Side-chain swaps in a minibinder against a GNAT family N-acetyltransferase

The target was a GNAT family N-acetyltransferase from Bacteroidota.

Target sequence: MIRPYAAKDKPETIALLRQNTPAYFDPSEEADFNHYLDVEREDYFVYEEEGRIVGAGGINYFPKEKTARISWDMVDPAMQGKGIGKKLTQFRIDHILKDPRIAFIVVRTSQLAYAFYEKMGFEVISIEQDYWAKNYHLYLMQMPVIQSK

Starting binder sequence: QEYSDLSPEERFEKFKEDMESLNALQAEEYEKLQERAEKKGFSEEEKEERIRILLRGFIRLFLRLLEALLQ

Computed backbone of the complex, before any changes:
Amino acid sequence: MIRPYAAKDKPETIALLRQNTPAYFDPSEEADFNHYLDVEREDYFVYEEEGRIVGAGGINYFPKEKTARISWDMVDPAMQGKGIGKKLTQFRIDHILKDPRIAFIVVRTSQLAYAFYEKMGFEVISIEQDYWAKNYHLYLMQMPVIQSK
Amino acid sequence: QEYSDLSPEERFEKFKEDMESLNALQAEEYEKLQERAEKKGFSEEEKEERIRILLRGFIRLFLRLLEALLQ
């Protein structure tokens, strides 16, 4: 079940990031995520199954640029292959679709995850080597606010 | 708002607005690329590769919008 993140979820959500480190995140990114949850978070969601948080991801809004950003996506590695990432991404696309201010969705990801977002309808528009950390490259991707393929 | 919910006239109006937004976003990314290339001292080949990625992405996004308009 997908529901809004609440402050009580923070310890479990940080633990979820750690489960995805170093496979998808550099260890240095935990401080950034901690800051994001407390200061930068706007709409953040958790995927809860049997009382446990097994997925998370959010949306940040930039209406002057008519853009929304998919932010800080993660799924419990033991729950891979069950479509949790797809459901979280589609839920947020559908959420953004209702906002008339937004024309494009952006995701800032890495070489490790970009293929997933391609399947969701995002297109790569920029790559920057070692952006997040050494060997963690930025893949900047966009899609128009329409139903995904 | 989804294209399929709009009249033909409304779809065309939305398409024009979305194209303006797409052009602005691509122009912004091109400026960022120029700044990175200058700051990091990109070779000509590195810069050309990044420009190719940007142009390919823009073309694909444009085609997605055109498909939405014409469906």

Every binding outcome here was computed from a predicted structure, and nothing was measured.

The starting binder served as the first template, and the first mutant carried L65->W. In the binder's second helix, L65 rested against target P144. The predicted effect was negative. The mutant could not be placed reliably on the target, perhaps because tryptophan was too bulky for the space beside the proline.

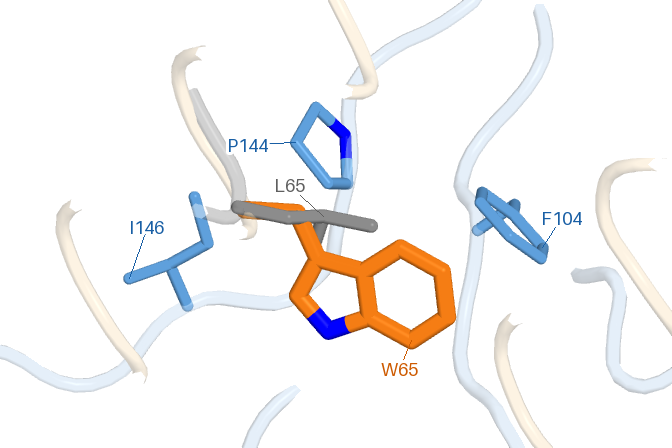
L65->W near target F104, P144 and I146, with the old side chain gray, the new one orange and target residues blue. These views use one predicted model apiece and draw its polar contacts as dashes; the discussion ignores those that don't recur across predictions.

R64->I replaced the neighboring arginine, which hydrogen-bonded to the backbone of target G121 and lay against target P144. This swap was predicted to diminish binding greatly, and no dependable complex emerged. Isoleucine's short side chain cannot donate a hydrogen bond, so it probably gave up an anchor to the target's backbone.

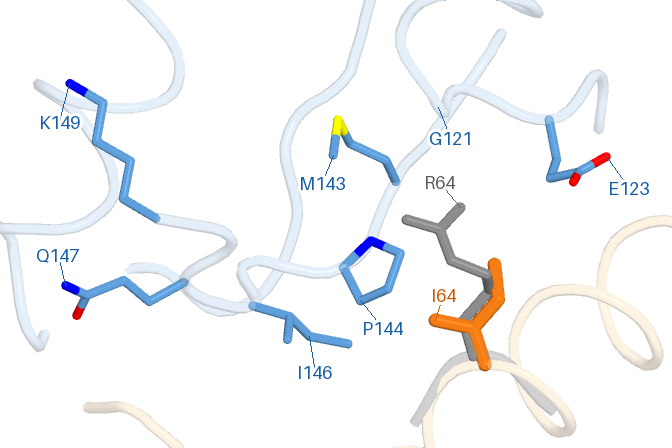
R64->I beside target G121, E123 and P144.

K40->H + L61->H changed both helices. In the first, K40 formed a salt bridge with target E128, while in the second, L61 touched target E123, Q142 and M143. The result was a large predicted loss, with the binder's position left uncertain. Histidine, mostly neutral yet polar, may have replaced neither lysine's charge nor leucine's greasy surface, though the two effects could not be separated.

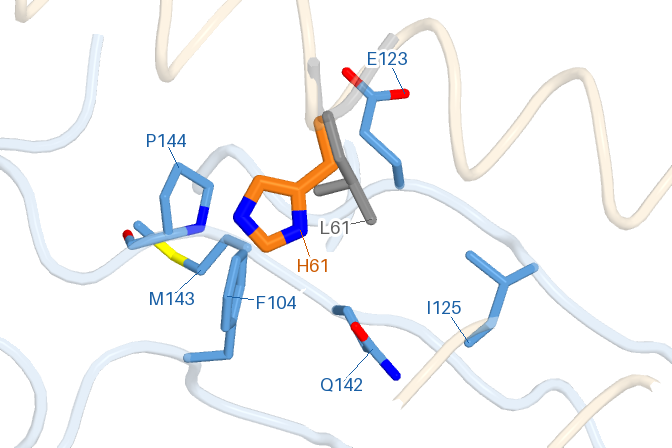
L61->H among target E123, Q142 and M143.

In L25->Y + R64->F, aromatic rings replaced a first-helix leucine that leaned on target F104 and the arginine that reached target G121 and P144. The pair was expected to reduce affinity sharply. No trustworthy contacts could be read, but the result fit the idea that binder position 64 needed a hydrogen-bond donor. The tyrosine may also have contributed.

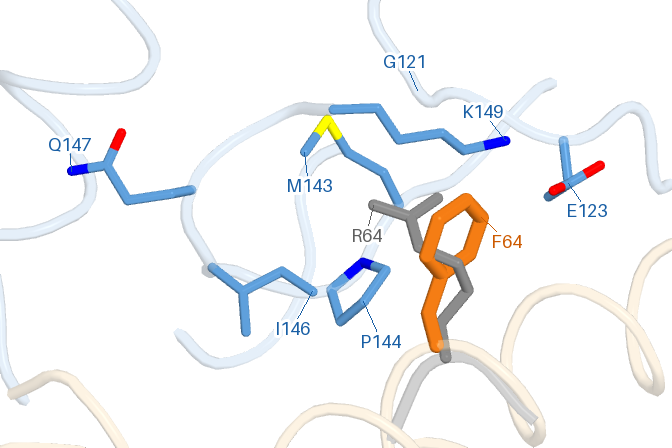
R64->F with target G121, M143 and P144.

L65->M exchanged the leucine against target P144 for a flexible side chain of similar size. It was predicted to be very harmful, and the modelling settled on no clear binding mode. Since tryptophan had also fared poorly, leucine's branched shape may have mattered more than hydrophobicity alone.

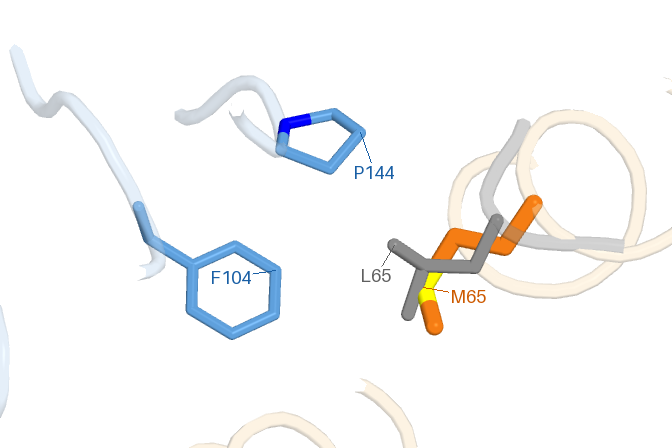
L65->M next to target F104 and P144.

E29->R reversed the charge of a first-helix residue that only grazed target I125, S126 and L140. The predicted effect was strongly negative, and the mutant had no convincing placement. Glutamate's faint contacts did not explain so large a change.

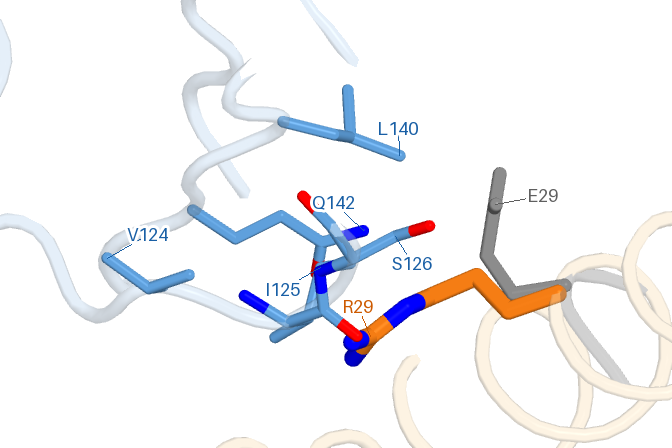
E29->R facing target I125, S126 and L140.

I53->L + R64->P altered the second helix, where I53 lay on target I125 and I127, and R64 met target G121 and P144. A large predicted loss followed, again without a reliable complex. Proline lacks arginine's hydrogen-bond donors and tends to break helices, which made it the likelier culprit, although neither swap was tested alone.

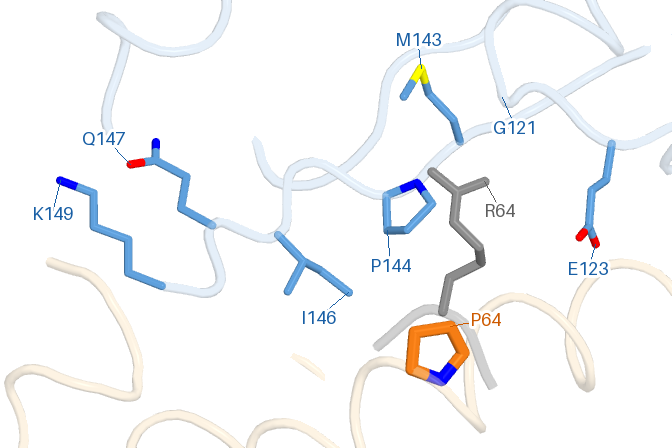
R64->P close to target G121 and P144.

S21->V replaced a small polar residue in the first helix that touched target F104. The swap was predicted to boost binding greatly, and this mutant became the template. V21 contacted target K66, A103 and F104, and binder L25 picked up target Q142. Meanwhile, binder Q1 lost its backbone hydrogen bond with target L97, and binder L61 slipped off target M143. Valine's methyl groups probably suited the nonpolar surface formed by phenylalanine, alanine and the lysine's carbon chain better than a hydroxyl did.

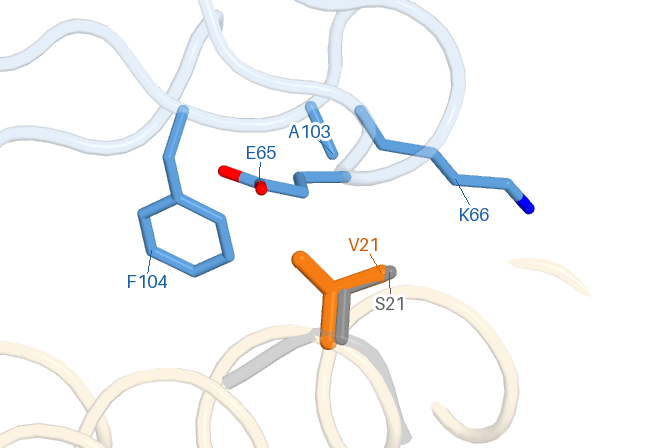
S21->V among target K66, A103 and F104.

Q1->N shortened the first residue of the binder's opening loop, which now had no lasting contact with the target. This was expected to reduce affinity, so Q1 stayed. N1 hydrogen-bonded to the backbone of target D99 and I102 and touched target P100 and V145, while binder R50 settled against target I127. However, binder L25 left target Q142 and binder E29 left target I125. Fastening the loop may have pulled the first helix away from more valuable contacts.

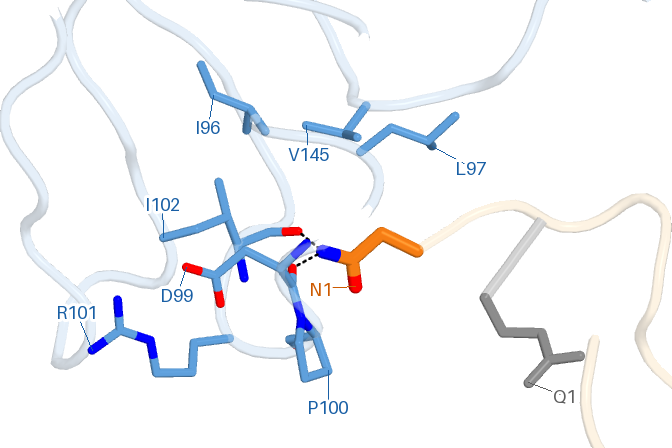
Q1->N near target D99, P100, I102 and V145.

E2->N + S4->E changed the same loop. E2 touched target L97 and Q147 and hydrogen-bonded to the latter's backbone, whereas S4 had no consistent partner. The predicted effect was positive, and both swaps entered the template. N2 kept the old contacts, E4 remained free, and binder I53 gained target V124. Moving the negative charge along the loop may have helped, but the contacts gave no clear reason and singled out neither swap.

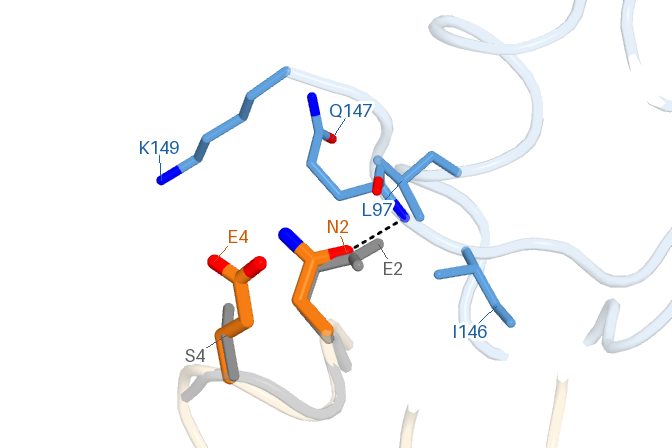
E2->N + S4->E with target L97, I146 and Q147.

L61->Q put an amide in place of the second-helix leucine lying against target E123 and Q142. It was predicted to be harmless but no real help, and the template kept leucine. Q61 held both contacts, added target P144 and hydrogen-bonded to target Q142. Elsewhere, binder V21 lost target A103 and binder L25 lost target Q142, so the gains and losses plausibly cancelled.

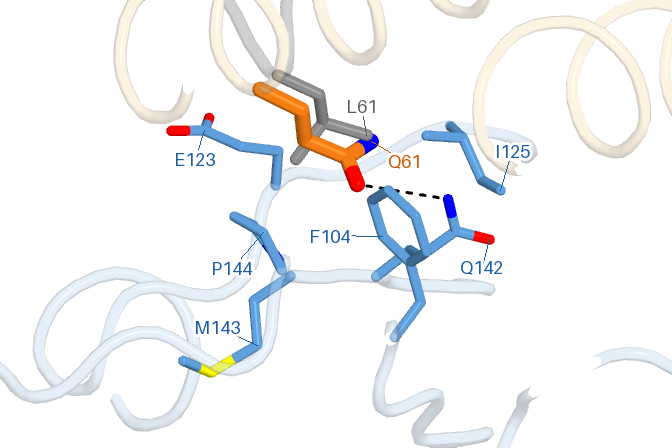
L61->Q beside target E123, Q142 and P144.

I53->A trimmed the second-helix side chain that covered V124, I125 and I127 on a target strand. Affinity was expected to fall steeply, and no well-defined complex was found. Alanine's lone methyl group was probably too small to cover this hydrophobic stretch.

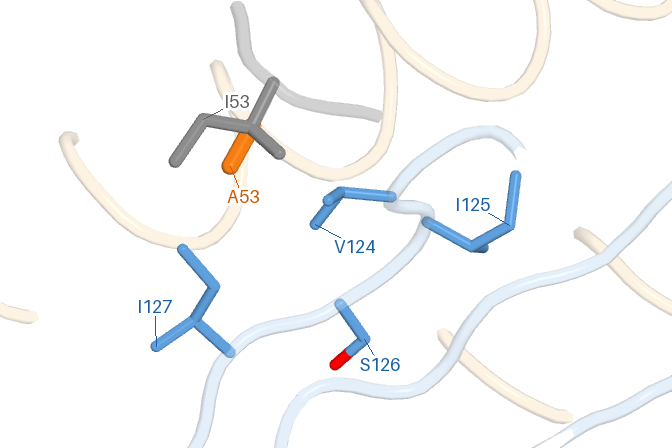
I53->A opposite target V124, I125 and I127.

E29->W placed a large ring where the template's glutamate rested on target I125 and L140. The swap was predicted to diminish binding. W29 kept both contacts and hydrogen-bonded to target Q142, but binder L25 lost its hold on that glutamine. Taken with the arginine mutant, this suggested that larger side chains fit poorly here, even when they added a bond.

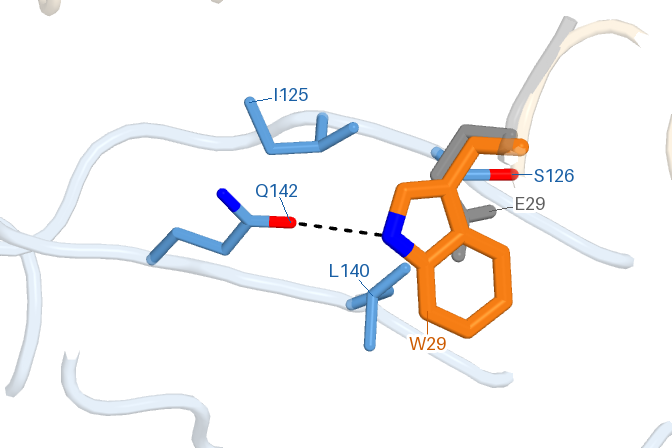
E29->W alongside target I125, L140 and Q142.

V21->Y enlarged the residue nestled among target K66, A103 and F104. The outcome was a predicted loss. Y21 still touched F104 and hydrogen-bonded to target T67 and Q142. Binder D18 and L65 also reached target F104, but binder L25 parted from both T67 and F104. The tyrosine seemed to displace a useful leucine from its patch.

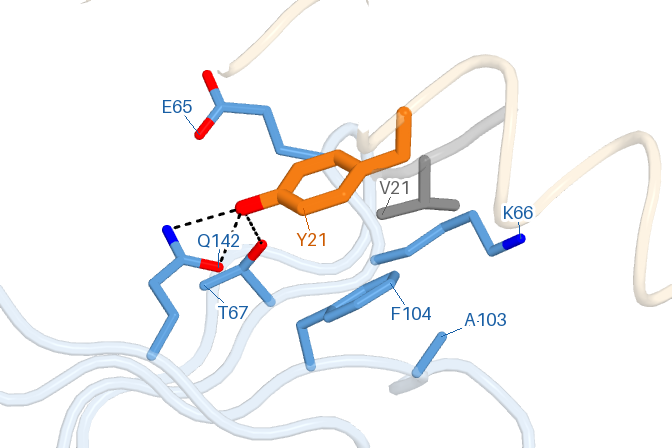
V21->Y near target T67, F104 and Q142.

L54->W changed a second-helix leucine that only brushed target I125. It was predicted to be helpful and was carried into the template. W54 itself still made little contact with I125, but binder Q26 gained a hydrogen bond to target Q142 and binder A68 met target I146. The benefit may have been indirect, through a shift in how the helices sat on the target.

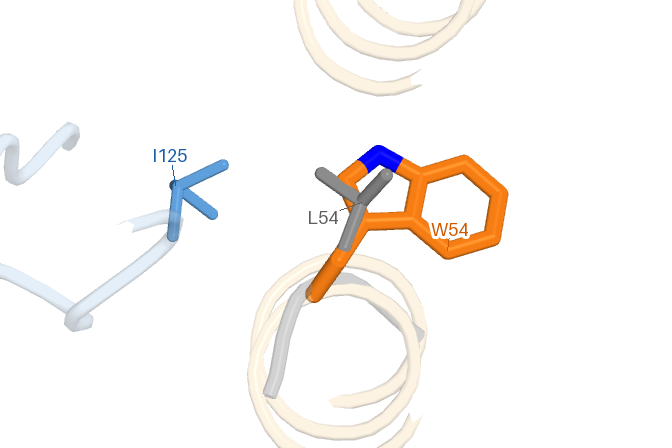
L54->W next to target I125.

D18->L + I53->Y combined a swap in each helix. D18 skimmed target A103 and F104, and I53 pressed on target V124 and I127. Together they were predicted to be harmful. L18 contacted target A103, while Y53 kept I127 but lost V124. Binder W54 also formed a backbone-to-backbone hydrogen bond with target I125, and binder L65 touched target P144. A flat ring may have matched the strand less well than isoleucine, though the blame could not be assigned to one swap.

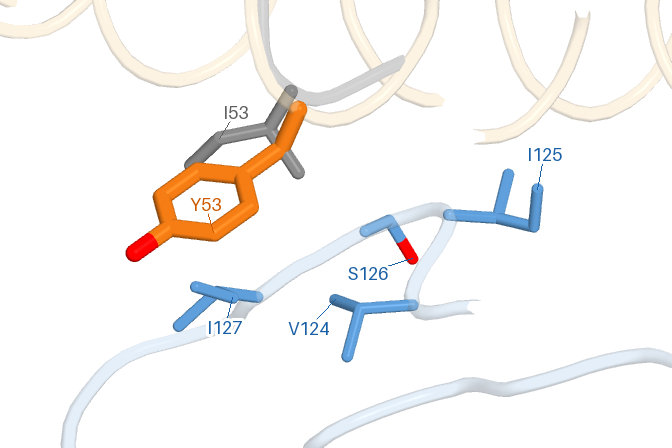
I53->Y by target V124, I125 and I127.

V21->Y + L25->Y put tyrosines on successive turns of the first helix. V21 had touched target K66, A103 and F104, and L25 had touched target T67, F104 and Q142. The predicted effect was negative, leaving the template unchanged. Y21 lay against target E65 and K66, and Y25 against target V106, I125 and Q142, so neither held F104. Among other shifts, binder E17 gained a salt bridge with target K66, but binder E28 approached the like charge of target E65, and binder N2 lost its hydrogen bond to target Q147. The rings probably forced a less favorable seating of the helix.

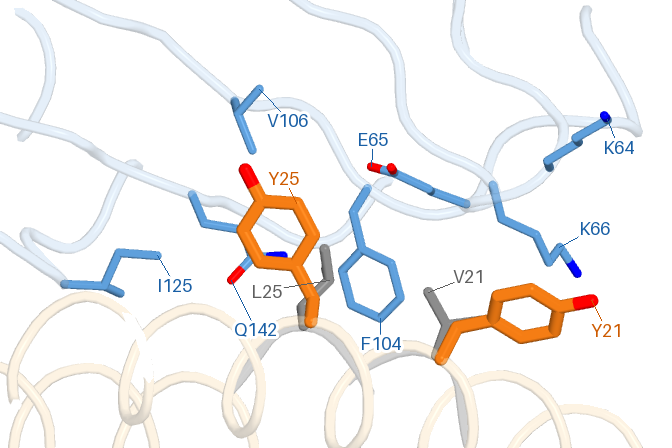
V21->Y + L25->Y among target E65, K66, F104, V106 and Q142.

The best design overall carried E2->N + S4->E + S21->V + L54->W, which together were expected to enhance affinity greatly over the start. Its interface was modelled with confidence.

Final binder sequence: QNYEDLSPEERFEKFKEDMEVLNALQAEEYEKLQERAEKKGFSEEEKEERIRIWLRGFIRLFLRLLEALLQ

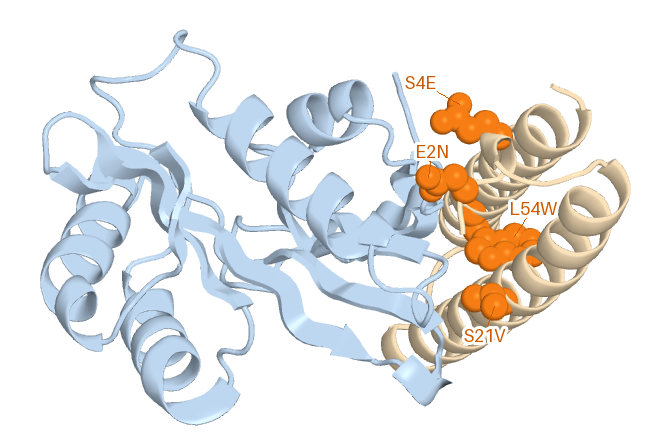
The final complex, with the target pale blue, the binder pale orange and the side chains that differ from the start as orange spheres.

Against this target, the predictions favored branched, nonpolar side chains of moderate size at the heart of the interface. Binder V21, L22, L25 and L65 gathered around target F104, and binder I53 covered target V124 and I127. Binder L61 lay across target E123, Q142 and M143, at a position that also tolerated glutamine. Tryptophan was preferred at the fringe, at position 54, as was the pairing of N2 and E4 in the opening loop.

Polar anchors surrounded these patches. Binder R36 and R60 formed salt bridges with target E128 and E123, respectively, and binder R50 and R64 hydrogen-bonded to the backbone of target I127 and G121. Binder Q26 and N2 added hydrogen bonds to target Q142 and Q147. Of these arginines only R64 was varied, and every mutant lacking it showed a large predicted loss.

The predictions therefore argued for keeping R64 and L65, and against shrinking I53, enlarging E29 or putting tyrosine at position 21. Rings at 25 and 53 were also suspect, though they were tested only alongside other swaps. Extra hydrogen bonds brought no predicted gain when they came at the cost of the packing around binder L25.